The target is Pleckstrin homology-like domain family A member 2, from Osteoglossocephalai.

Target sequence: MIMSAAEICQVLKEGELEKRSDNLLQFWKRKTCVLTTDSLNMYADAQKRSKGKELKLQSIKKVDCVERTGKFVYFTIVTTDNKEIDFRCSGEENCWNAVITMALIDYQNRKAIQDFKTRQDNESASPGQEERRMARAP

Starting minibinder sequence: DLSPEFTYVFIRKDGFYYLYVRDLFGNYTLTARVKEKSFEKEAEKIYRYLKSKPEYKVYFIDLN

Co-folded model of the target and the binder:
């Protein structure tokens, strides 16, 4: 089980991204963001002095790219819990929405392969009636 | 011996590109929605990225 830890986190993109604040006023807050093969990490400043917030790709359902106004590209990440997180970035060649979408796709592929292998192992290990796959469904 | 097969379907409809991912069980999941006029470059970048991966099956369907 030493496939370089299977979940190697490589940096795919680093830069600035604005996130809508969760507070009552919902201001846009600039974050220094690091997208890895596993998560989007958001830091309050470029020095990453404080602990960042982590949004795992595992928790992302889709990327919704429906609005461009002025010089900003707006997109929404919808989580598996159906929460919506609003982002914007300078639109020229930043492509945060595209890169996050590609990373999500790659993550889903790796996860699907791993889940498929786990399912095969469970079935090979004498699948008793008690270990119904139905318990793992939703 | 089952090998994972990854299928991506871009559907162009009503001014959007919808990116569906077909999972290993044949279910299609909407993974991105990209407004055509406002995000043409982003949609193209995603498409080219997926096409660049020989292990991915990428289809494009125009429903307009």
């Amino acid at each position: 089980m030493i496939m370089s830890a299977a979940e190697i986190c490589q940096v795919l993109k680093e830069g600035e991204l604005e996130k809508r604040s969760d507070n009552l006023l919902q201001f846009w807050k600039r974050k220094t963001c690091v997208l890895t093969t596993d998560s989007l990490n958001m830091y309050a400043d470029a020095q990453k002095r404080s602990k960042g917030k982590e949004l795992k790709l595992q928790s992302i359902k889709k990327v919704d790219c429906v609005e461009r106004t002025g010089k900003f590209v707006y997109f929404t990440i919808v989580t598996t819990d159906n929460k919506e997180i609003d982002f914007r970035c300078s639109g020229e060649e930043n492509c945060w929405n595209a890169v996050i979408t590609m990373a999500l796709i790659d993550y889903q592929n790796r996860k699907a392969i791993q889940d498929f292998k786990t399912r095969q192992d469970n079935e090979s290990a004498s699948p008793g009636q008690e270990e119904r796959r139905m318990a793992r469904a939703p | 011996d089952l090998s994972p097969e990854f299928t991506y379907v871009f559907i162009r409809k009503d001014g959007f590109y919808y990116l569906y991912v077909r999972d290993l069980f044949g279910n299609y999941t909407l993974t991105a929605r990209v407004k055509e006029k406002s995000f043409e470059k982003e949609a193209e970048k995603i498409y080219r990225y997926l096409k660049s991966k020989p292990e991915y099956k990428v289809y494009f369907i125009d429903l307009n």

All structures and binding effects described here are predicted by computation, not measured in a laboratory.

What does I46T do to the binder's helix, where Ile46 rests against the target's Ala98 and Thr101? Predicted binding is weaker, and the model finds no reliable placement for the binder. Threonine is smaller and more polar, so it probably covers this patch of target helix less well.

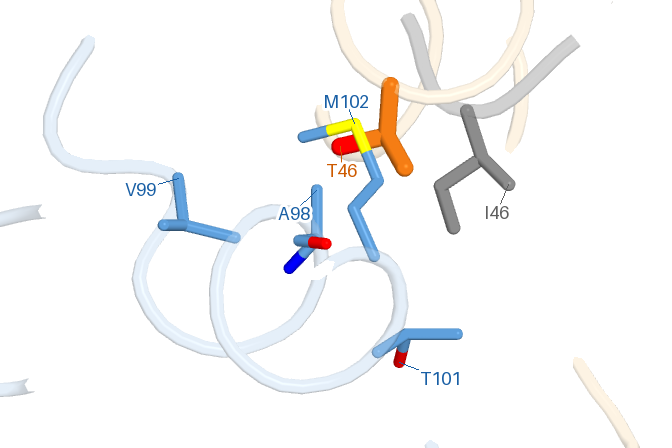
I46T overlaid on the earlier pose near target Ala98 and Thr101, with the old side chain gray, the new one orange and target residues blue. Throughout, dashed lines are the polar contacts of just the one model drawn; a bond that most other predictions lack is treated as absent in the text.

Tyr8, on the binder's first strand, touches target Ile105 and hydrogen-bonds to Asn109. How does Y8E fare? It is less likely to bind, by the model, and has no dependable pose. A plausible cause is the cost of putting a negative charge beside the nonpolar Ile105.

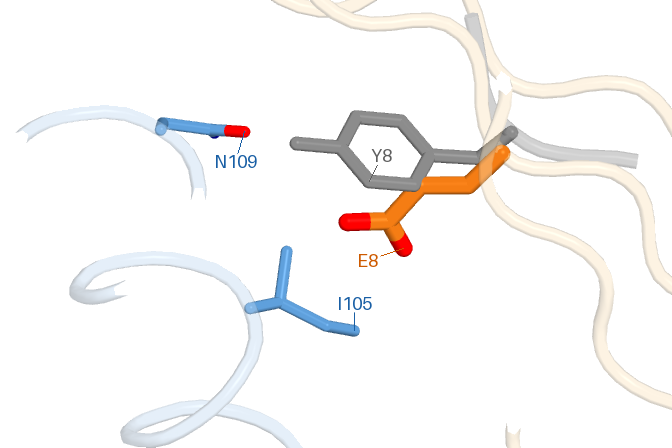
Y8E overlaid on the earlier pose, beside target Ile105 and Asn109.

What follows from Y49K, given that the binder's helical Tyr49 lies against target Met102 and hydrogen-bonds to Asp106? Predicted affinity falls, and the docking becomes uncertain. Lysine could in principle pair with aspartate, but its flexible chain apparently cannot replace the tyrosine's ring and hydroxyl.

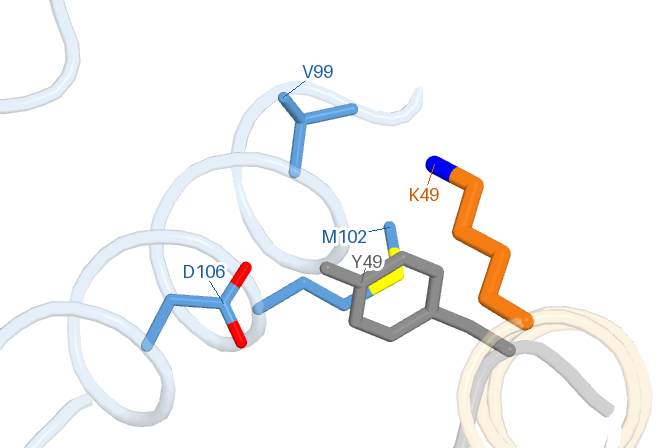
Y49K overlaid on the earlier pose, near target Met102 and Asp106.

Glu42 in the binder's helix forms a salt bridge with target Arg68. What happens with E42A? The variant is predicted to bind more weakly. No trustworthy pose emerges, so the cause could be the lost charge, the lost bulk or both.

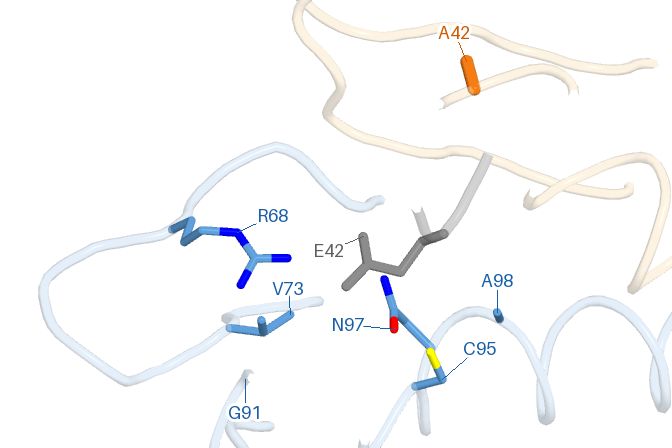
E42A overlaid on the earlier pose, near target Arg68 and Ala98.

Does S38W matter, at a binder helix position where Ser38 only grazes target Arg68? Predicted binding is about the same, so the starting design remains the current lead. Trp38 leans on Arg68 while binder Glu42 loses its salt bridge to that residue, and the two changes may offset each other.

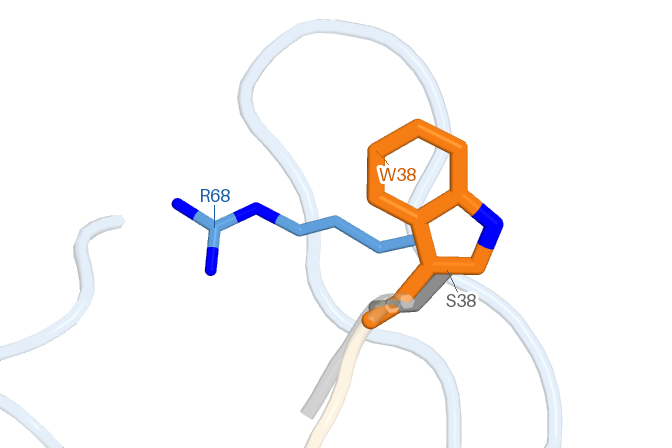
S38W beside target Arg68.

The binder's third-strand Ala32 brushes target Lys62, Val63 and Thr101, while its helical Phe39 has no consistent partner. What comes of A32E+F39W? Predicted affinity hardly moves. The binder sits differently, with Glu32 against target Ala98 and Trp39 against Cys95, and neither edit's effect can be separated out.

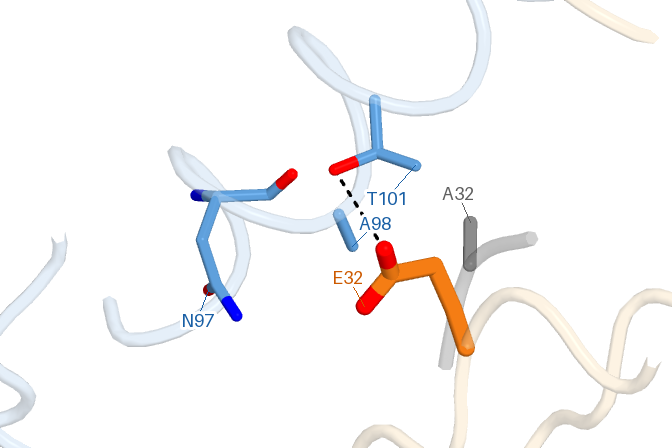
A32E near target Asn97, Ala98 and Thr101, with the old binder overlaid on the new pose.

What if E42M replaces binder Glu42, the salt-bridge partner of target Arg68, with a long neutral side chain? The model finds binding about as likely as before. Met42 reaches target Cys65, Asn97 and Ala98, while binder Pro4 and Lys45 lose touch with target Ile113 and Cys95, respectively. Packing seems able to stand in for the salt bridge, given more reach than alanine has.

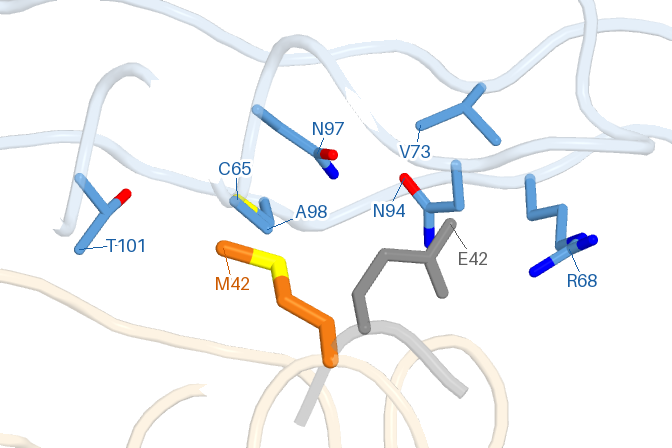
E42M among target Cys65, Arg68, Asn97 and Ala98.

Binder Leu2, in a loop, skims target Phe116 and Gln120, and binder Phe39 has no lasting contact. How does L2F+F39R compare? Predicted binding is essentially unchanged. Phe2 only brushes Phe116, and Arg39 lies against target Arg68, where like charges may cancel any packing benefit. Binder Leu24 also leaves target Phe116, and binder Phe25 leaves Arg119.

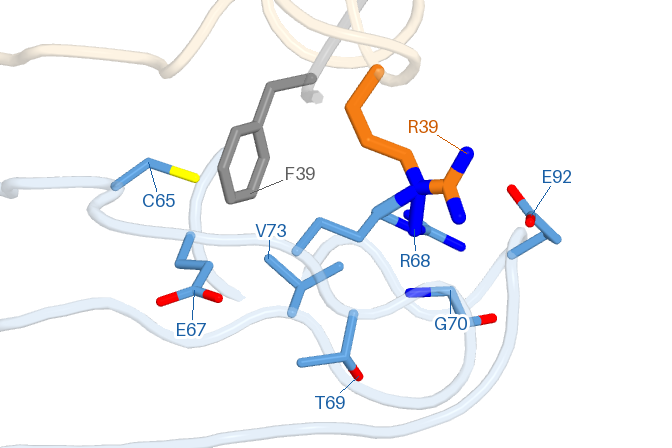
F39R near target Glu67, Arg68 and Val73.

What is the effect of F25M, in the binder loop where Phe25 rests on target Arg119? Predicted affinity stays roughly level. Met25 finds no regular partner, while binder Val34 now meets target Cys65. The ring's contact with Arg119 appears dispensable.

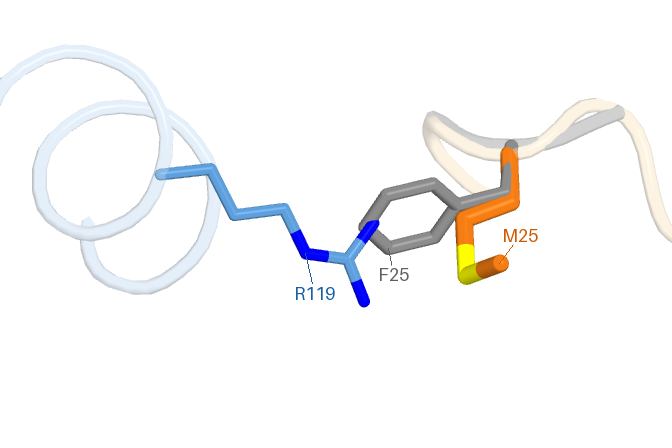
F25M near target Arg119, with the old binder overlaid on the new pose.

Val21, on the binder's second strand, just reaches target Gln108, as binder Ser38 does Arg68. Where does V21I+S38Q leave the design? It is predicted to bind about as tightly. In an altered pose, Ile21 touches target Ile105, and Gln38 lies along target Glu93, Asn94 and Cys95, hydrogen-bonding to the Glu93 backbone. These added contacts do not explain the flat result.

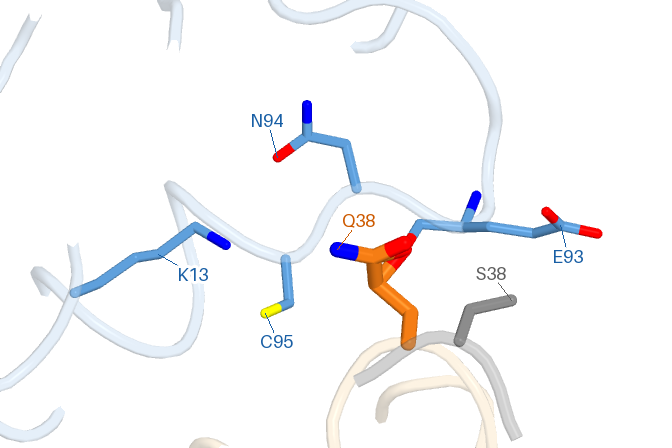
S38Q near target Glu93, Asn94 and Cys95, with the old binder overlaid on the new pose.

How does the model respond to E42F, which trades the binder's salt bridge to target Arg68 for an aromatic ring? Predicted binding changes little. Phe42 covers target Asn97, Ala98 and Thr101, and binder Lys45 parts from target Cys95. As with methionine, bulk probably compensates for the missing charge.

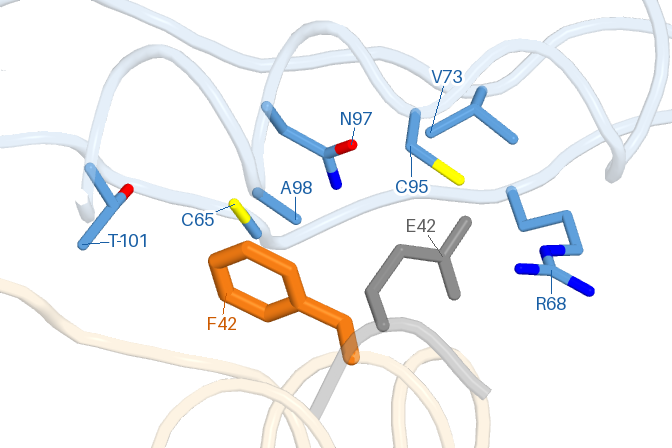
E42F near target Arg68, Asn97, Ala98 and Thr101.

Val34, on the binder's third strand, makes no consistent contact with the target. What does V34L do? Predicted affinity rises sharply, and this variant replaces the starting design as the current lead. Leu34 settles against target Cys65, beside the backbone hydrogen bonds that pair the binder's strand with the target's. Its extra reach probably fills a gap there, outweighing the lost contacts of binder Pro4 with target Ile113 and binder Phe25 with Arg119.

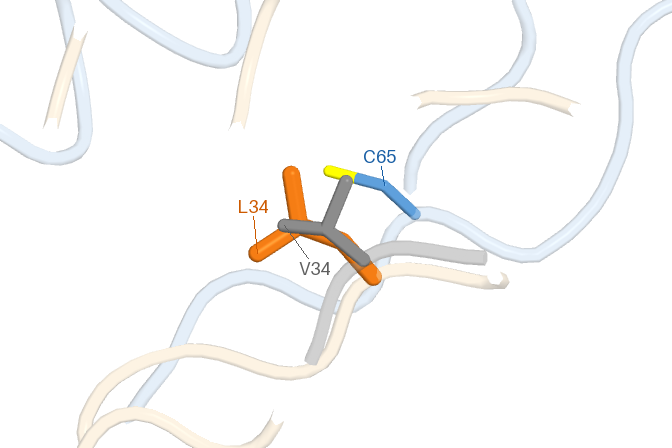
V34L beside target Cys65.

With Leu34 in place, what does L24I change, where the binder's loop residue Leu24 touches target Ala112 and Phe116? Binding is about equally likely, by the model, and the edit is not kept. Ile24 retains only Phe116, suggesting that the Ala112 contact contributes little.

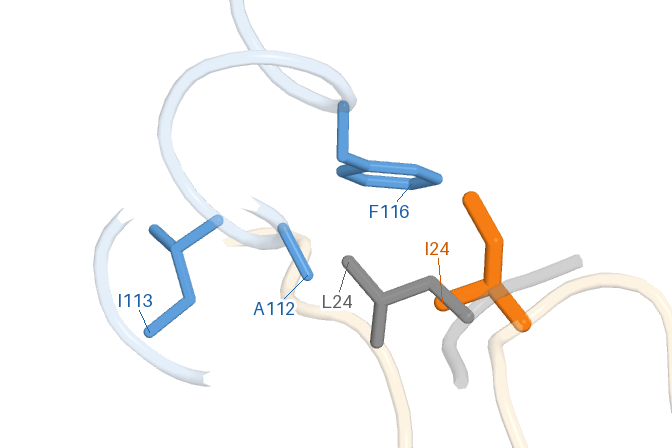
L24I near target Ala112, Ile113 and Phe116.

In the current lead, binder Tyr8 lies against target Ile105. How does Y8N turn out? Predicted binding is stronger, and the edit is carried forward. Asn8 only grazes Ile105 and Asn109, but binder Val21 now meets Ile105, binder Thr31 hydrogen-bonds to target Gln108, and binder Phe25 regains Arg119, although binder Lys45 loses target Met102. A small neutral residue may let its neighbors settle onto the target helix without the charge that glutamate brings.

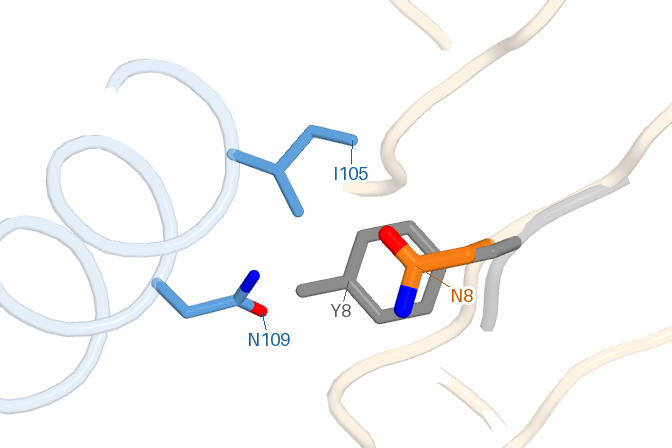
Y8N beside target Ile105 and Asn109.

What results from Y49L, which replaces the binder tyrosine that contacts target Met102 and hydrogen-bonds to Asp106? The design is predicted to bind more weakly, so Tyr49 stays. Leu49 keeps Met102 but loses Asp106. Elsewhere, binder Asn8, Val21 and Leu24 gain contacts with target Asn109, Gln108 and Arg119, respectively, while binder Phe6 leaves Asn109. Together with the lysine trial, this suggests that the position needs both nonpolar packing and a hydrogen bond.

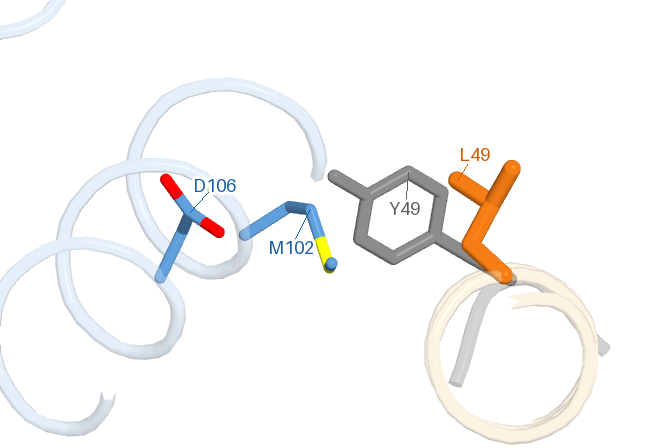
Y49L beside target Met102 and Asp106.

The binder's loop residue Glu5 has no steady partner, and its Val21 now touches target Ile105. What does E5P+V21R bring? Predicted affinity rises, and both edits join the current lead. Pro5 nestles against target Ile113 and Phe116, while Arg21 lies along target Gln108 and hydrogen-bonds to it. Binder Asn8 gains a hydrogen bond to Asn109, and binder Leu19 loses Ile105. Proline may stiffen the loop over a nonpolar patch, and arginine offers a long-reaching donor, but this trial cannot divide the credit.

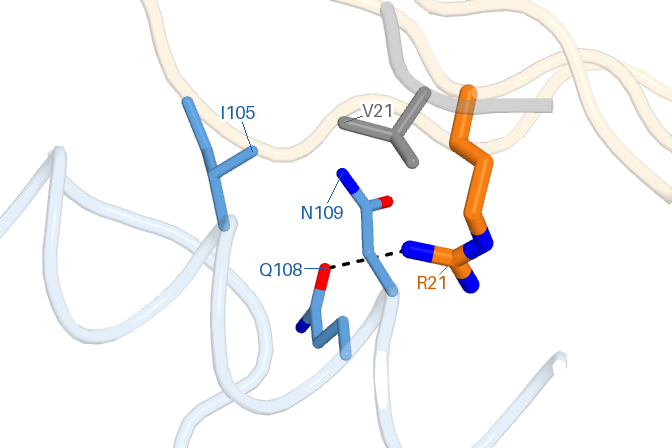
V21R near target Ile105, Gln108 and Asn109.

Tyr56, in a binder loop, now hydrogen-bonds to target Asp106 and rests on Asn109. What happens when Y56F removes its hydroxyl? The variant is less likely to bind, by the model, and the edit is dropped. Phe56 touches both residues but cannot form the hydrogen bond. That loss probably outweighs the restored contacts of binder Leu19 with target Ile105 and binder Lys45 with Met102.

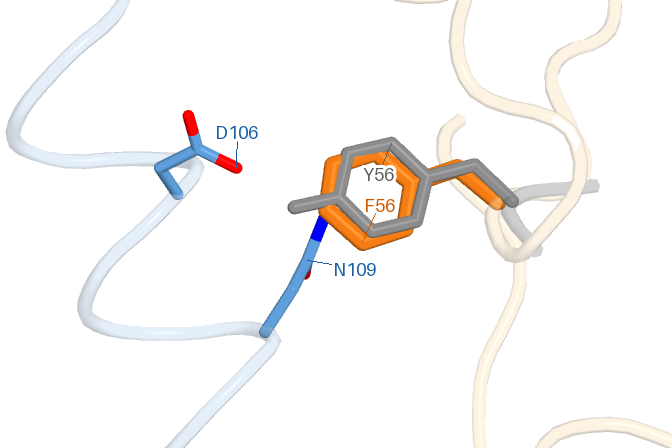
Y56F beside target Asp106 and Asn109.

The best design overall carries E5P+Y8N+V21R+V34L and is predicted to bind far more tightly than the start, with a confidently modelled interface.

Final sequence: DLSPPFTNVFIRKDGFYYLYRRDLFGNYTLTARLKEKSFEKEAEKIYRYLKSKPEYKVYFIDLN

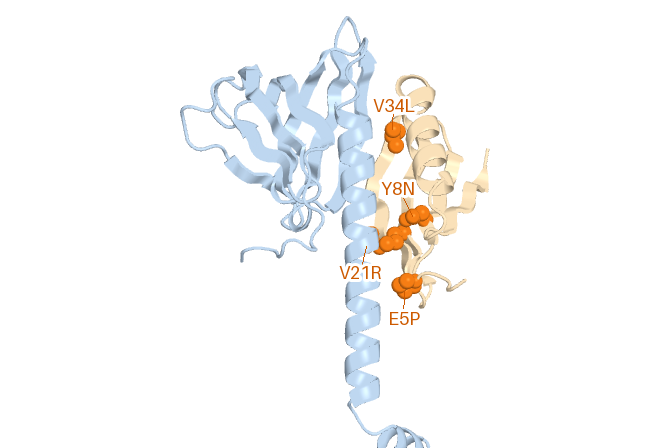
The whole final complex, with the target pale blue, the binder pale orange and the side chains that differ from the start as orange spheres.

The predictions favor a binder that engages both a strand and a helix of this target. Binder Thr31, Arg33 and Lys35 pair through their backbones with the target strand at Val63 and Cys65. Among them, position 34 does best with a nonpolar side chain long enough to reach Cys65, and leucine there gives the largest predicted gain.

Along the target helix, the model prefers binder Ile46 over Ala98 and Thr101, binder tyrosines at 49 and 56 donating hydrogen bonds to Asp106, and a small neutral asparagine at binder position 8 near Asn109. Binder Pro5, on target Ile113 and Phe116, and binder Arg21, on target Gln108, are favored as a pair. Binder position 42 accepts either a glutamate for target Arg68 or a large nonpolar residue that packs nearby.

On the binder, the predictions argue against shrinking position 42 to alanine, putting a small polar residue at 46, placing a negative charge at 8, or giving up either tyrosine that bonds to the target's Asp106.